# Side-chain changes in a nanobody designed against rhodanese

## The starting design and its pose

The starting design was a nanobody (VHH) modelled against a helix and the surrounding loops of a rhodanese from Pseudomonadota, whose sequence here may represent a single domain. All structures and outcomes described were computed, and none rests on a binding measurement.

Target sequence: MKALALALCLIAGTVWAEGAPSPDANAASPPAAPVAEPEGFRSDPYNAPVPPTLTGAEVIDTAQALAFHDQGMPFVDVYPRQLRPDNLPEHTVWRPEPHLTIPDSIWLWNTGYDKLNRAETARLEDGLKQVTKGDLAQPFVIFCRANCWMSWNAGKRAVALGYTKVYWYPLGTDGWEAAGRELVRATVVAR

Starting nanobody: QVQLQESGGGLVQPGGSLRLSCAASGGTFSNSLVSWVRQAPGEGREWVSSILWDGRVKFYADSVKGRFTIARDNVKNTLYLLMDSLKSDDTAVYYCAKRSLWDGDSRRYHWGQGTQVTVSS

Residues are numbered sequentially along each chain, without an antibody numbering scheme. The nanobody's Leu33 (CDR1), Trp47 (framework), Ser50 and Phe59 (CDR2) covered the target from Glu177 to Gly180, at the end of the helix, while its Leu52 and Trp53 lay against target Leu171. From CDR3, Arg99 and Arg107 formed salt bridges with target Asp174 and Glu177, and Asp105 paired with target Arg145. Other CDR2 and framework residues met the target's N-terminal region.

## W102D

Replacing Trp102 in CDR3 with aspartate gave a predicted gain, and this variant became the parent sequence, the basis for subsequent changes. The tryptophan had rested against target Asn47, whereas the aspartate hydrogen-bonded to it, suggesting that a small polar partner suited this amide. The pose also shifted, and binder Asp103 gained a salt bridge with target Arg145, so part of the benefit may have been indirect.

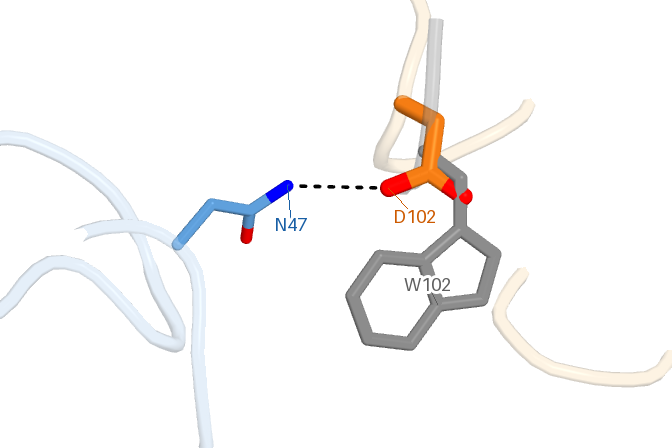
W102D beside target Asn47, with the old side chain in gray, the new one in orange and target residues in blue. Here and below, any dashes link polar atoms that lie close in one sampled model; the text counts only contacts that most of the models share.

## L52R/D105I

The L52R/D105I variant was far inferior by the score and was set aside. In the parent sequence, Leu52 in CDR2 had contacted target Leu171, and Asp105 in CDR3 had hydrogen-bonded to target Gln82 and His99. The variant could not be placed reliably on the target. Adding charge at a hydrophobic contact and removing a hydrogen-bond acceptor were both plausible causes, and their effects could not be separated.

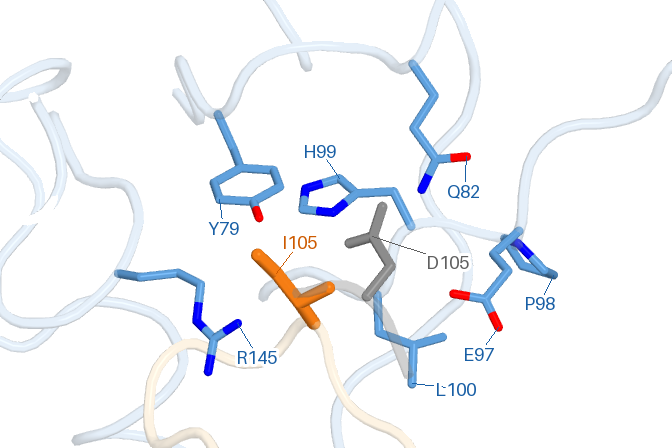
D105I overlaid on the earlier pose, near target Tyr79, Gln82, His99 and Arg145.

## R107G

Glycine in place of Arg107 in CDR3 produced a large predicted loss and was not retained. The arginine had formed salt bridges with target Asp174 and Glu177, a hydrogen bond with Thr173 and a contact with Leu183. Glycine has no side chain to supply these interactions and also makes a loop more flexible, which may explain why no dependable pose emerged.

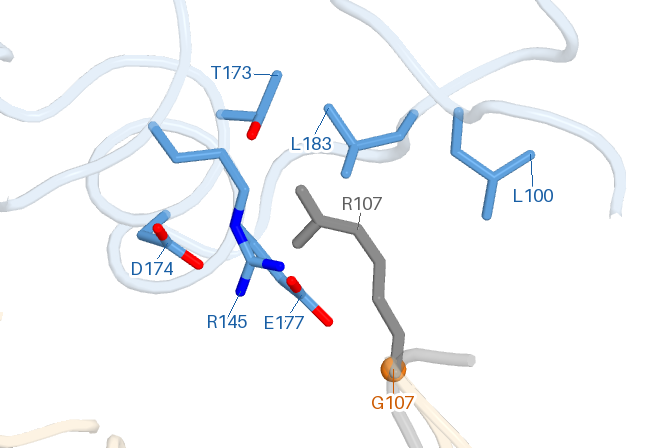
R107G overlaid on the earlier pose, among target Thr173, Asp174, Glu177 and Leu183.

## R99N/D102F

Together, the CDR3 changes R99N and D102F were predicted to be severely damaging, and the parent sequence stood. Binder Arg99 had paired with target Asp174 and Glu177, and binder Asp102 had hydrogen-bonded to target Asn47. Asparagine lacks the charge for the first role and phenylalanine the polar group for the second. The variant's placement was uncertain, and either change could have been responsible.

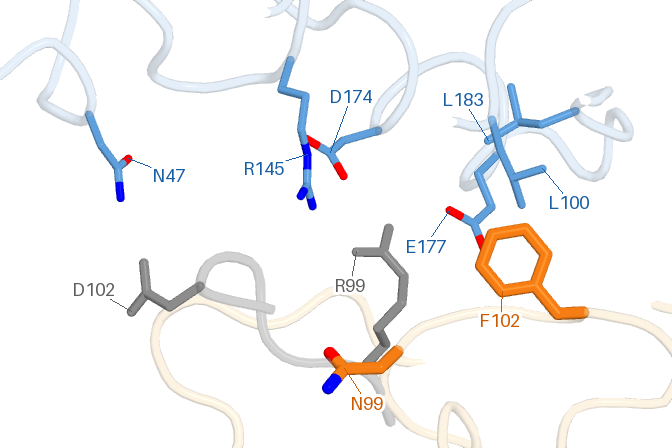
R99N/D102F overlaid on the earlier pose, with target Asn47, Arg145, Asp174 and Glu177.

## L33I/S106K

The L33I/S106K variant was superior by the score, and both changes were carried forward. In CDR1, Leu33 had lain against target Glu177 and Ala178, whereas isoleucine, which branches closer to the backbone, met Asp174 and Ala178. In CDR3, Ser106 had only grazed target Glu97, and the longer lysine made fuller contact, although without a salt bridge. Binder Asp54 also gained a backbone hydrogen bond with target Ser29, while binder Asp103 lost its salt bridge. This variant alone could not apportion the benefit.

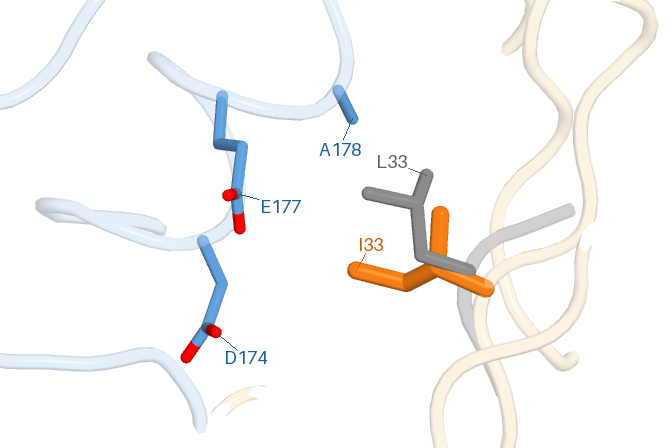
L33I against target Asp174, Glu177 and Ala178.

## I33L/S100N

Restoring Leu33 while changing Ser100 in CDR3 to asparagine was expected to give a weaker binder, so neither change was kept. Neither residue at binder position 100 made a persistent target contact. The leucine returned to target Glu177 and Ala178, giving up Asp174. The pose shifted, and the bond between binder Asp54 and target Ser29 disappeared. New hydrogen bonds elsewhere apparently did not compensate.

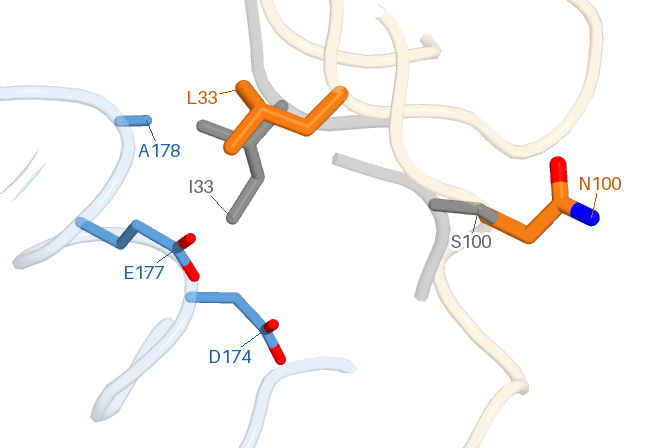
I33L/S100N, shown with target Asp174, Glu177 and Ala178.

## R56G

The CDR2 change R56G was predicted to be harmless but offered no advantage, leaving the parent sequence in place. Arg56 had hydrogen-bonded to the backbone of target Ser29 and leaned on Pro31. Glycine kept no regular contact, and the neighbouring bond from binder Asp54 was lost too. These interactions with the target's N-terminal region therefore seemed to contribute little.

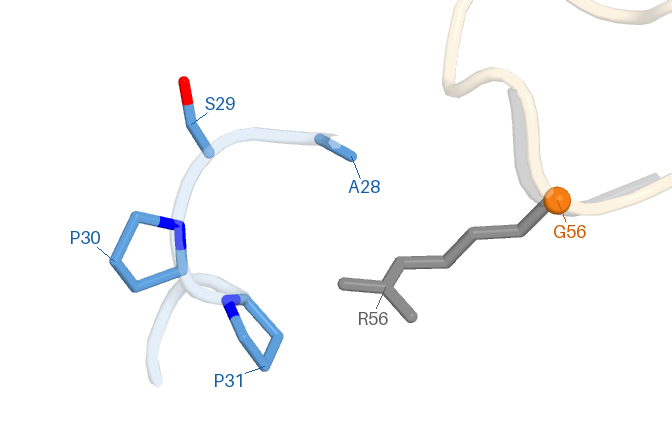
R56G beside target Ala28, Ser29, Pro30 and Pro31.

## L101E

Glutamate in place of Leu101 in CDR3 was predicted to be very harmful and was discarded. The leucine had made only glancing contact with target Arg145, Asn147 and Asp174, yet the variant had no well-defined pose. The introduced charge was a likelier cause than the lost contacts, since a carboxylate here could repel target Asp174 or compete with it for the binder's arginines.

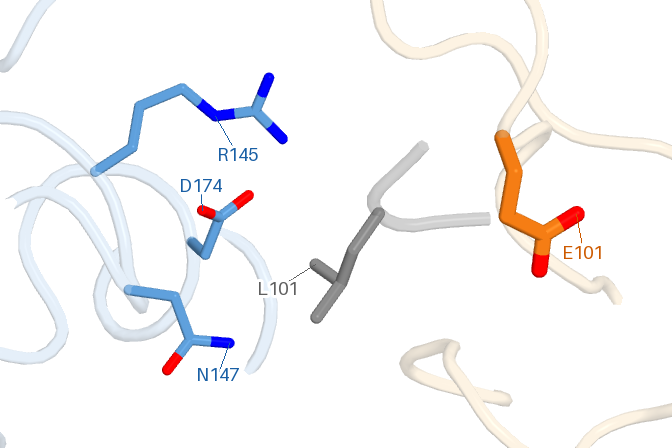
L101E overlaid on the earlier pose, near target Arg145, Asn147 and Asp174.

## I33L

Made alone, the reversion I33L was inferior by the score, and Ile33 stayed. Leucine again contacted target Glu177 in place of Asp174, while binder Asp54 lost its bond to target Ser29 and binder Asp105 its contact with target Tyr79. This comparison isolated a preference for isoleucine at position 33. Because the two residues are isomers of similar hydrophobicity, the preference probably reflected how their shapes fitted the helix.

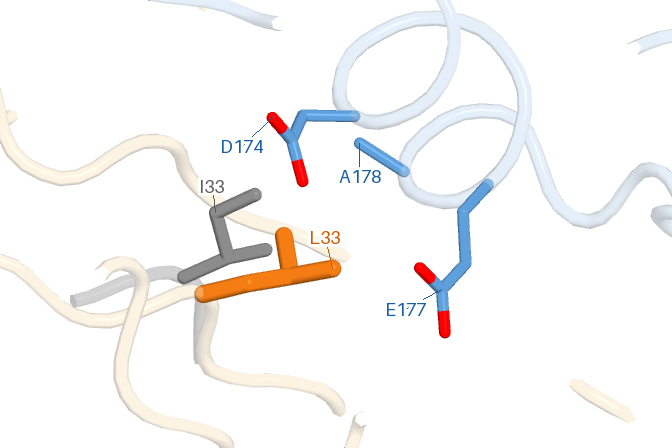
I33L against target Asp174, Glu177 and Ala178.

## R99H

A large predicted loss followed the CDR3 change R99H, which was not adopted. Arg99 had bridged target Asp174 and Glu177, and with histidine no reliable arrangement of the complex was found. Histidine is shorter and mostly uncharged at neutral pH, so the position appeared to need reach, positive charge or both, despite the nearby like charge of target Arg145.

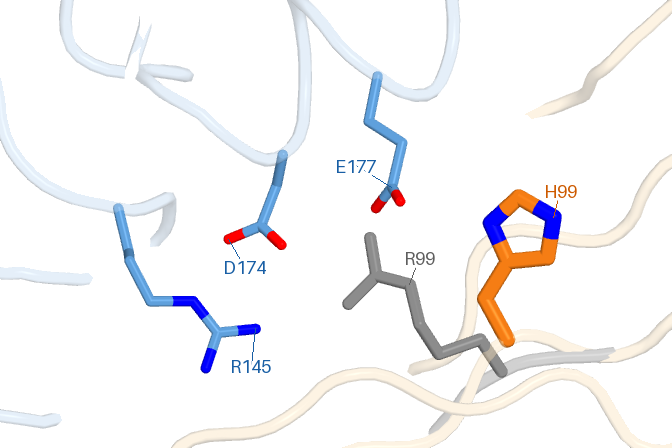
R99H overlaid on the earlier pose, with target Arg145, Asp174 and Glu177.

## S50G/L52F

The CDR2 variant S50G/L52F was expected to be a much weaker binder and was dropped. Ser50 had hydrogen-bonded to the backbone of target Ala178, a residue that glycine scarcely reached. Phe52 kept the leucine's contact with target Leu171 and added Ala146, Asp174, Gly175 and Ala178, but the pose moved and binder Trp53 left target Leu171. Broader contact was thus no guarantee of improvement; the missing hydrogen bond, the bulkier ring or both may have spoiled the fit.

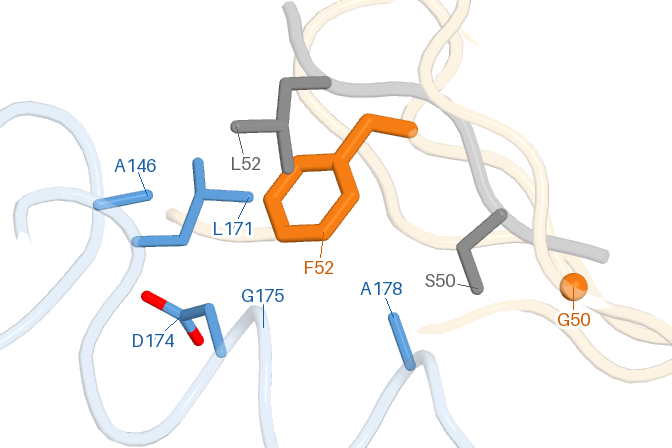
S50G/L52F with target Ala146, Leu171, Asp174, Gly175 and Ala178.

## R107D

The charge reversal R107D was predicted to be damaging, and the arginine was retained. Aspartate made no lasting target contact, forfeiting the salt bridges to target Asp174 and Glu177 and the hydrogen bond to Thr173. As with glycine, losing these interactions was the likely cause. The contacts did not explain why aspartate cost less than glycine had in an earlier parent sequence.

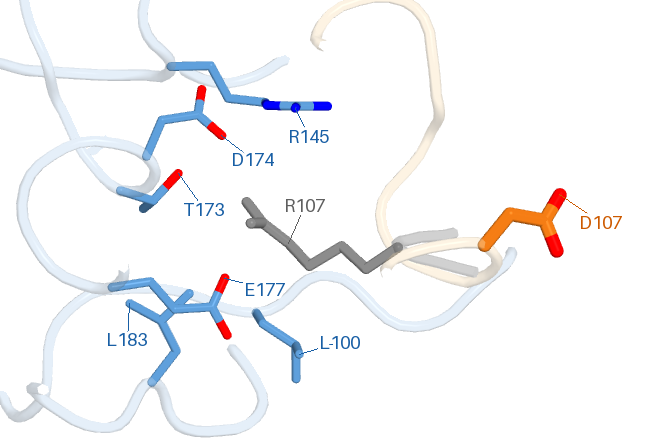
R107D near target Arg145, Thr173, Asp174, Glu177 and Leu183.

## L101I

The conservative change L101I was predicted to be tolerated, with no clear gain, and was not carried forward. Like leucine, isoleucine only brushed target Arg145, Asn147 and Asp174. Branching seemed to matter less at this loosely engaged CDR3 position than at binder position 33.

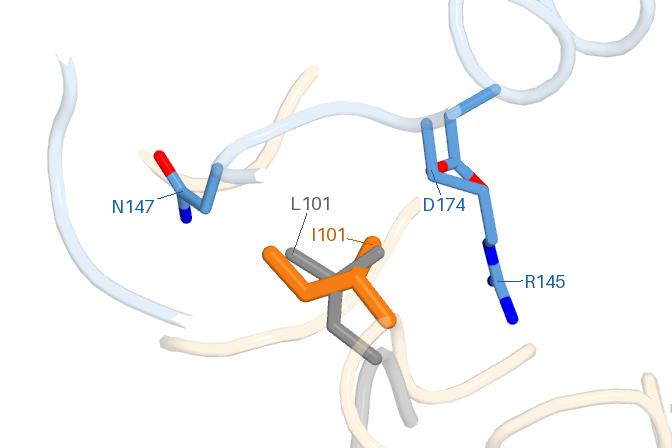
L101I beside target Arg145, Asn147 and Asp174.

## G55L

Leucine in place of Gly55 in CDR2 was predicted to be advantageous and entered the parent sequence. The glycine had lightly touched target Ala28; in a shifted pose, the leucine made similarly faint contact with target Ala146, Asn147 and Leu171. Elsewhere, binder Ile33 gained contact with target Glu177, binder Leu52 reached target Ala178, and the backbone of binder Leu101 hydrogen-bonded to target Arg145. Binder Trp53 withdrew from target Ala146 and Leu171. The benefit probably arose from this reseating more than from the new side chain's own contacts.

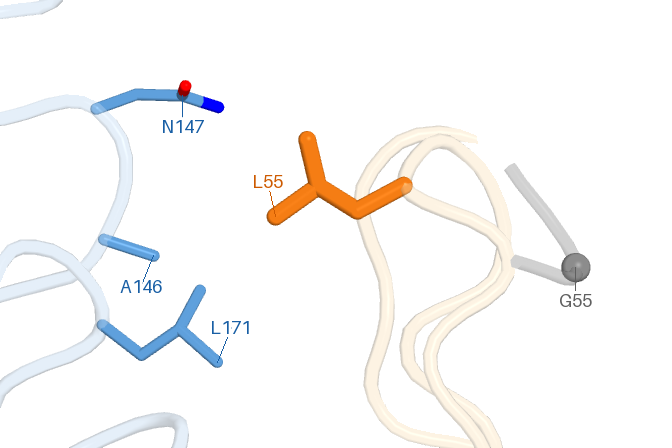
G55L near target Ala146, Asn147 and Leu171, with the previous binder overlaid on the new pose.

## L52Y/R56L

Combining L52Y and R56L in CDR2 gave a large predicted loss, and the parent sequence was unchanged. Tyr52 contacted target Ala146 and Leu171 but lacked the leucine's contact with Ala178. Leu56 settled against target Asp24, whereas Arg56 had skimmed Ser29. The earlier tolerance of glycine at position 56 made the tyrosine the likelier cause, although it was not tested alone.

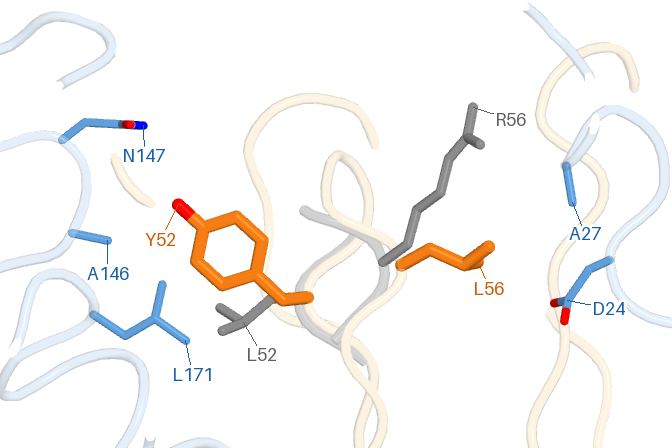
L52Y/R56L with target Asp24, Ala146 and Leu171, the previous binder overlaid on the new pose.

## R56V

The R56V variant was about level with the parent sequence by the score and did not replace it. A marginal contact between arginine and target Ser29 gave way to an equally marginal one between valine and target Asn26. Together with R56G, this suggested that position 56 required neither length nor charge.

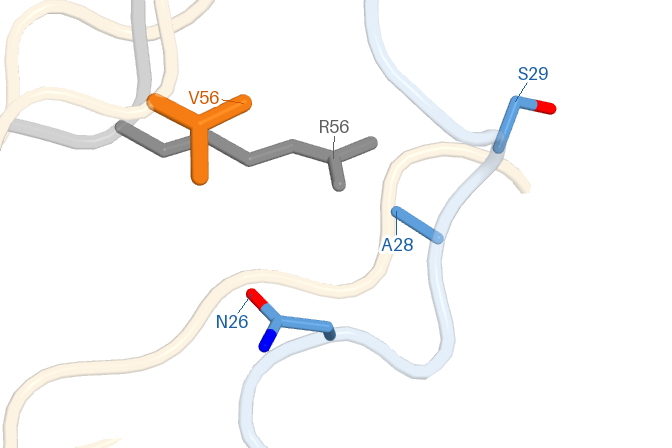
R56V beside target Asn26, Ala28 and Ser29.

## L101N

Asparagine at binder position 101 was predicted to be neutral, and leucine was kept. Leu101 had contacted target Asp174 and bonded through its backbone to target Arg145. Asparagine only grazed both in a shifted pose, while binder Leu52 gained contact with target Asp174. Tolerance of this uncharged polar residue supported the inference that glutamate had been penalized for its charge.

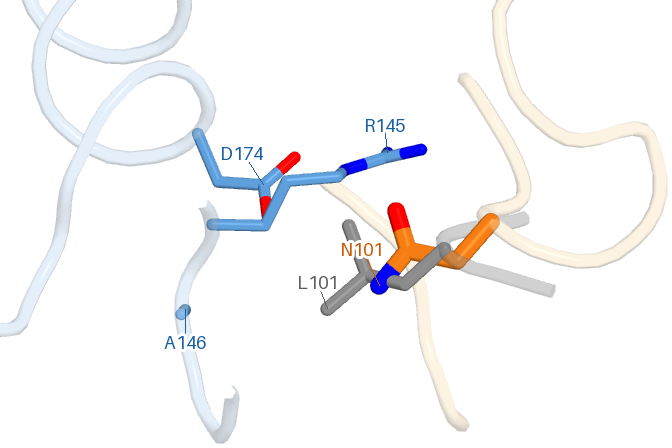
L101N near target Arg145, Ala146 and Asp174.

## The final design: L33I/G55L/W102D/S106K

The best design overall carried L33I/G55L/W102D/S106K. It was far superior to the starting design by the score, and its interface was predicted with confidence.

Final nanobody: QVQLQESGGGLVQPGGSLRLSCAASGGTFSNSIVSWVRQAPGEGREWVSSILWDLRVKFYADSVKGRFTIARDNVKNTLYLLMDSLKSDDTAVYYCAKRSLDDGDKRRYHWGQGTQVTVSS

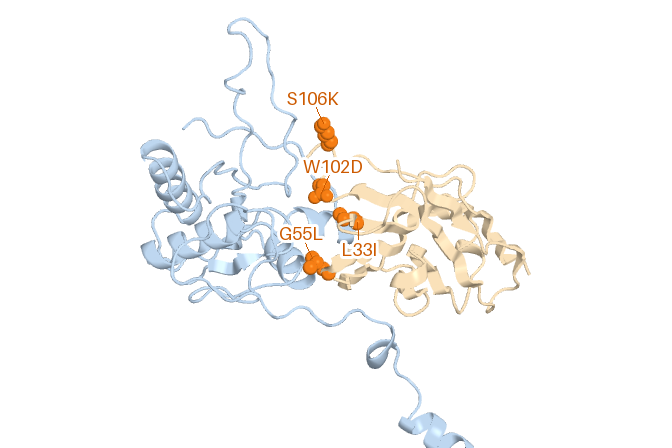
The final complex, with the target in pale blue, the binder in pale orange and the side chains that differ from the start as orange spheres.

## What the predictions favored

The predictions favored a binder that met the target's acidic Asp174 and Glu177 with long, positively charged side chains at positions 99 and 107. Every variant that replaced either arginine was inferior. Around this pair, they favored the β-branched Ile33 on the helix, a small hydrogen-bond donor such as Ser50 at the backbone of target Ala178, and the aliphatic Leu52 against target Leu171 and Ala178. The evidence for positions 50 and 52 came only from paired changes. Binder Trp47, Val57, Phe59 and Tyr109 completed this surface but were never varied.

Toward the target's loops, aspartate was preferred to tryptophan at binder position 102, although its bond to target Asn47 was not among the final contacts. Binder Asp105 hydrogen-bonded to target His99 and the backbone of Leu100, and binder Lys106 lay against target Glu97, though neither contribution was isolated. Leucine was preferred to glycine at binder position 55, apparently through its effect on the pose.

Binder positions 56 and 101 offered the most latitude, accepting glycine or valine and isoleucine or asparagine, respectively. The predictions argued against an acidic residue at 101, against aromatic or charged residues at 52 in the combinations tried, and above all against giving up the arginines that faced the target's acidic helix.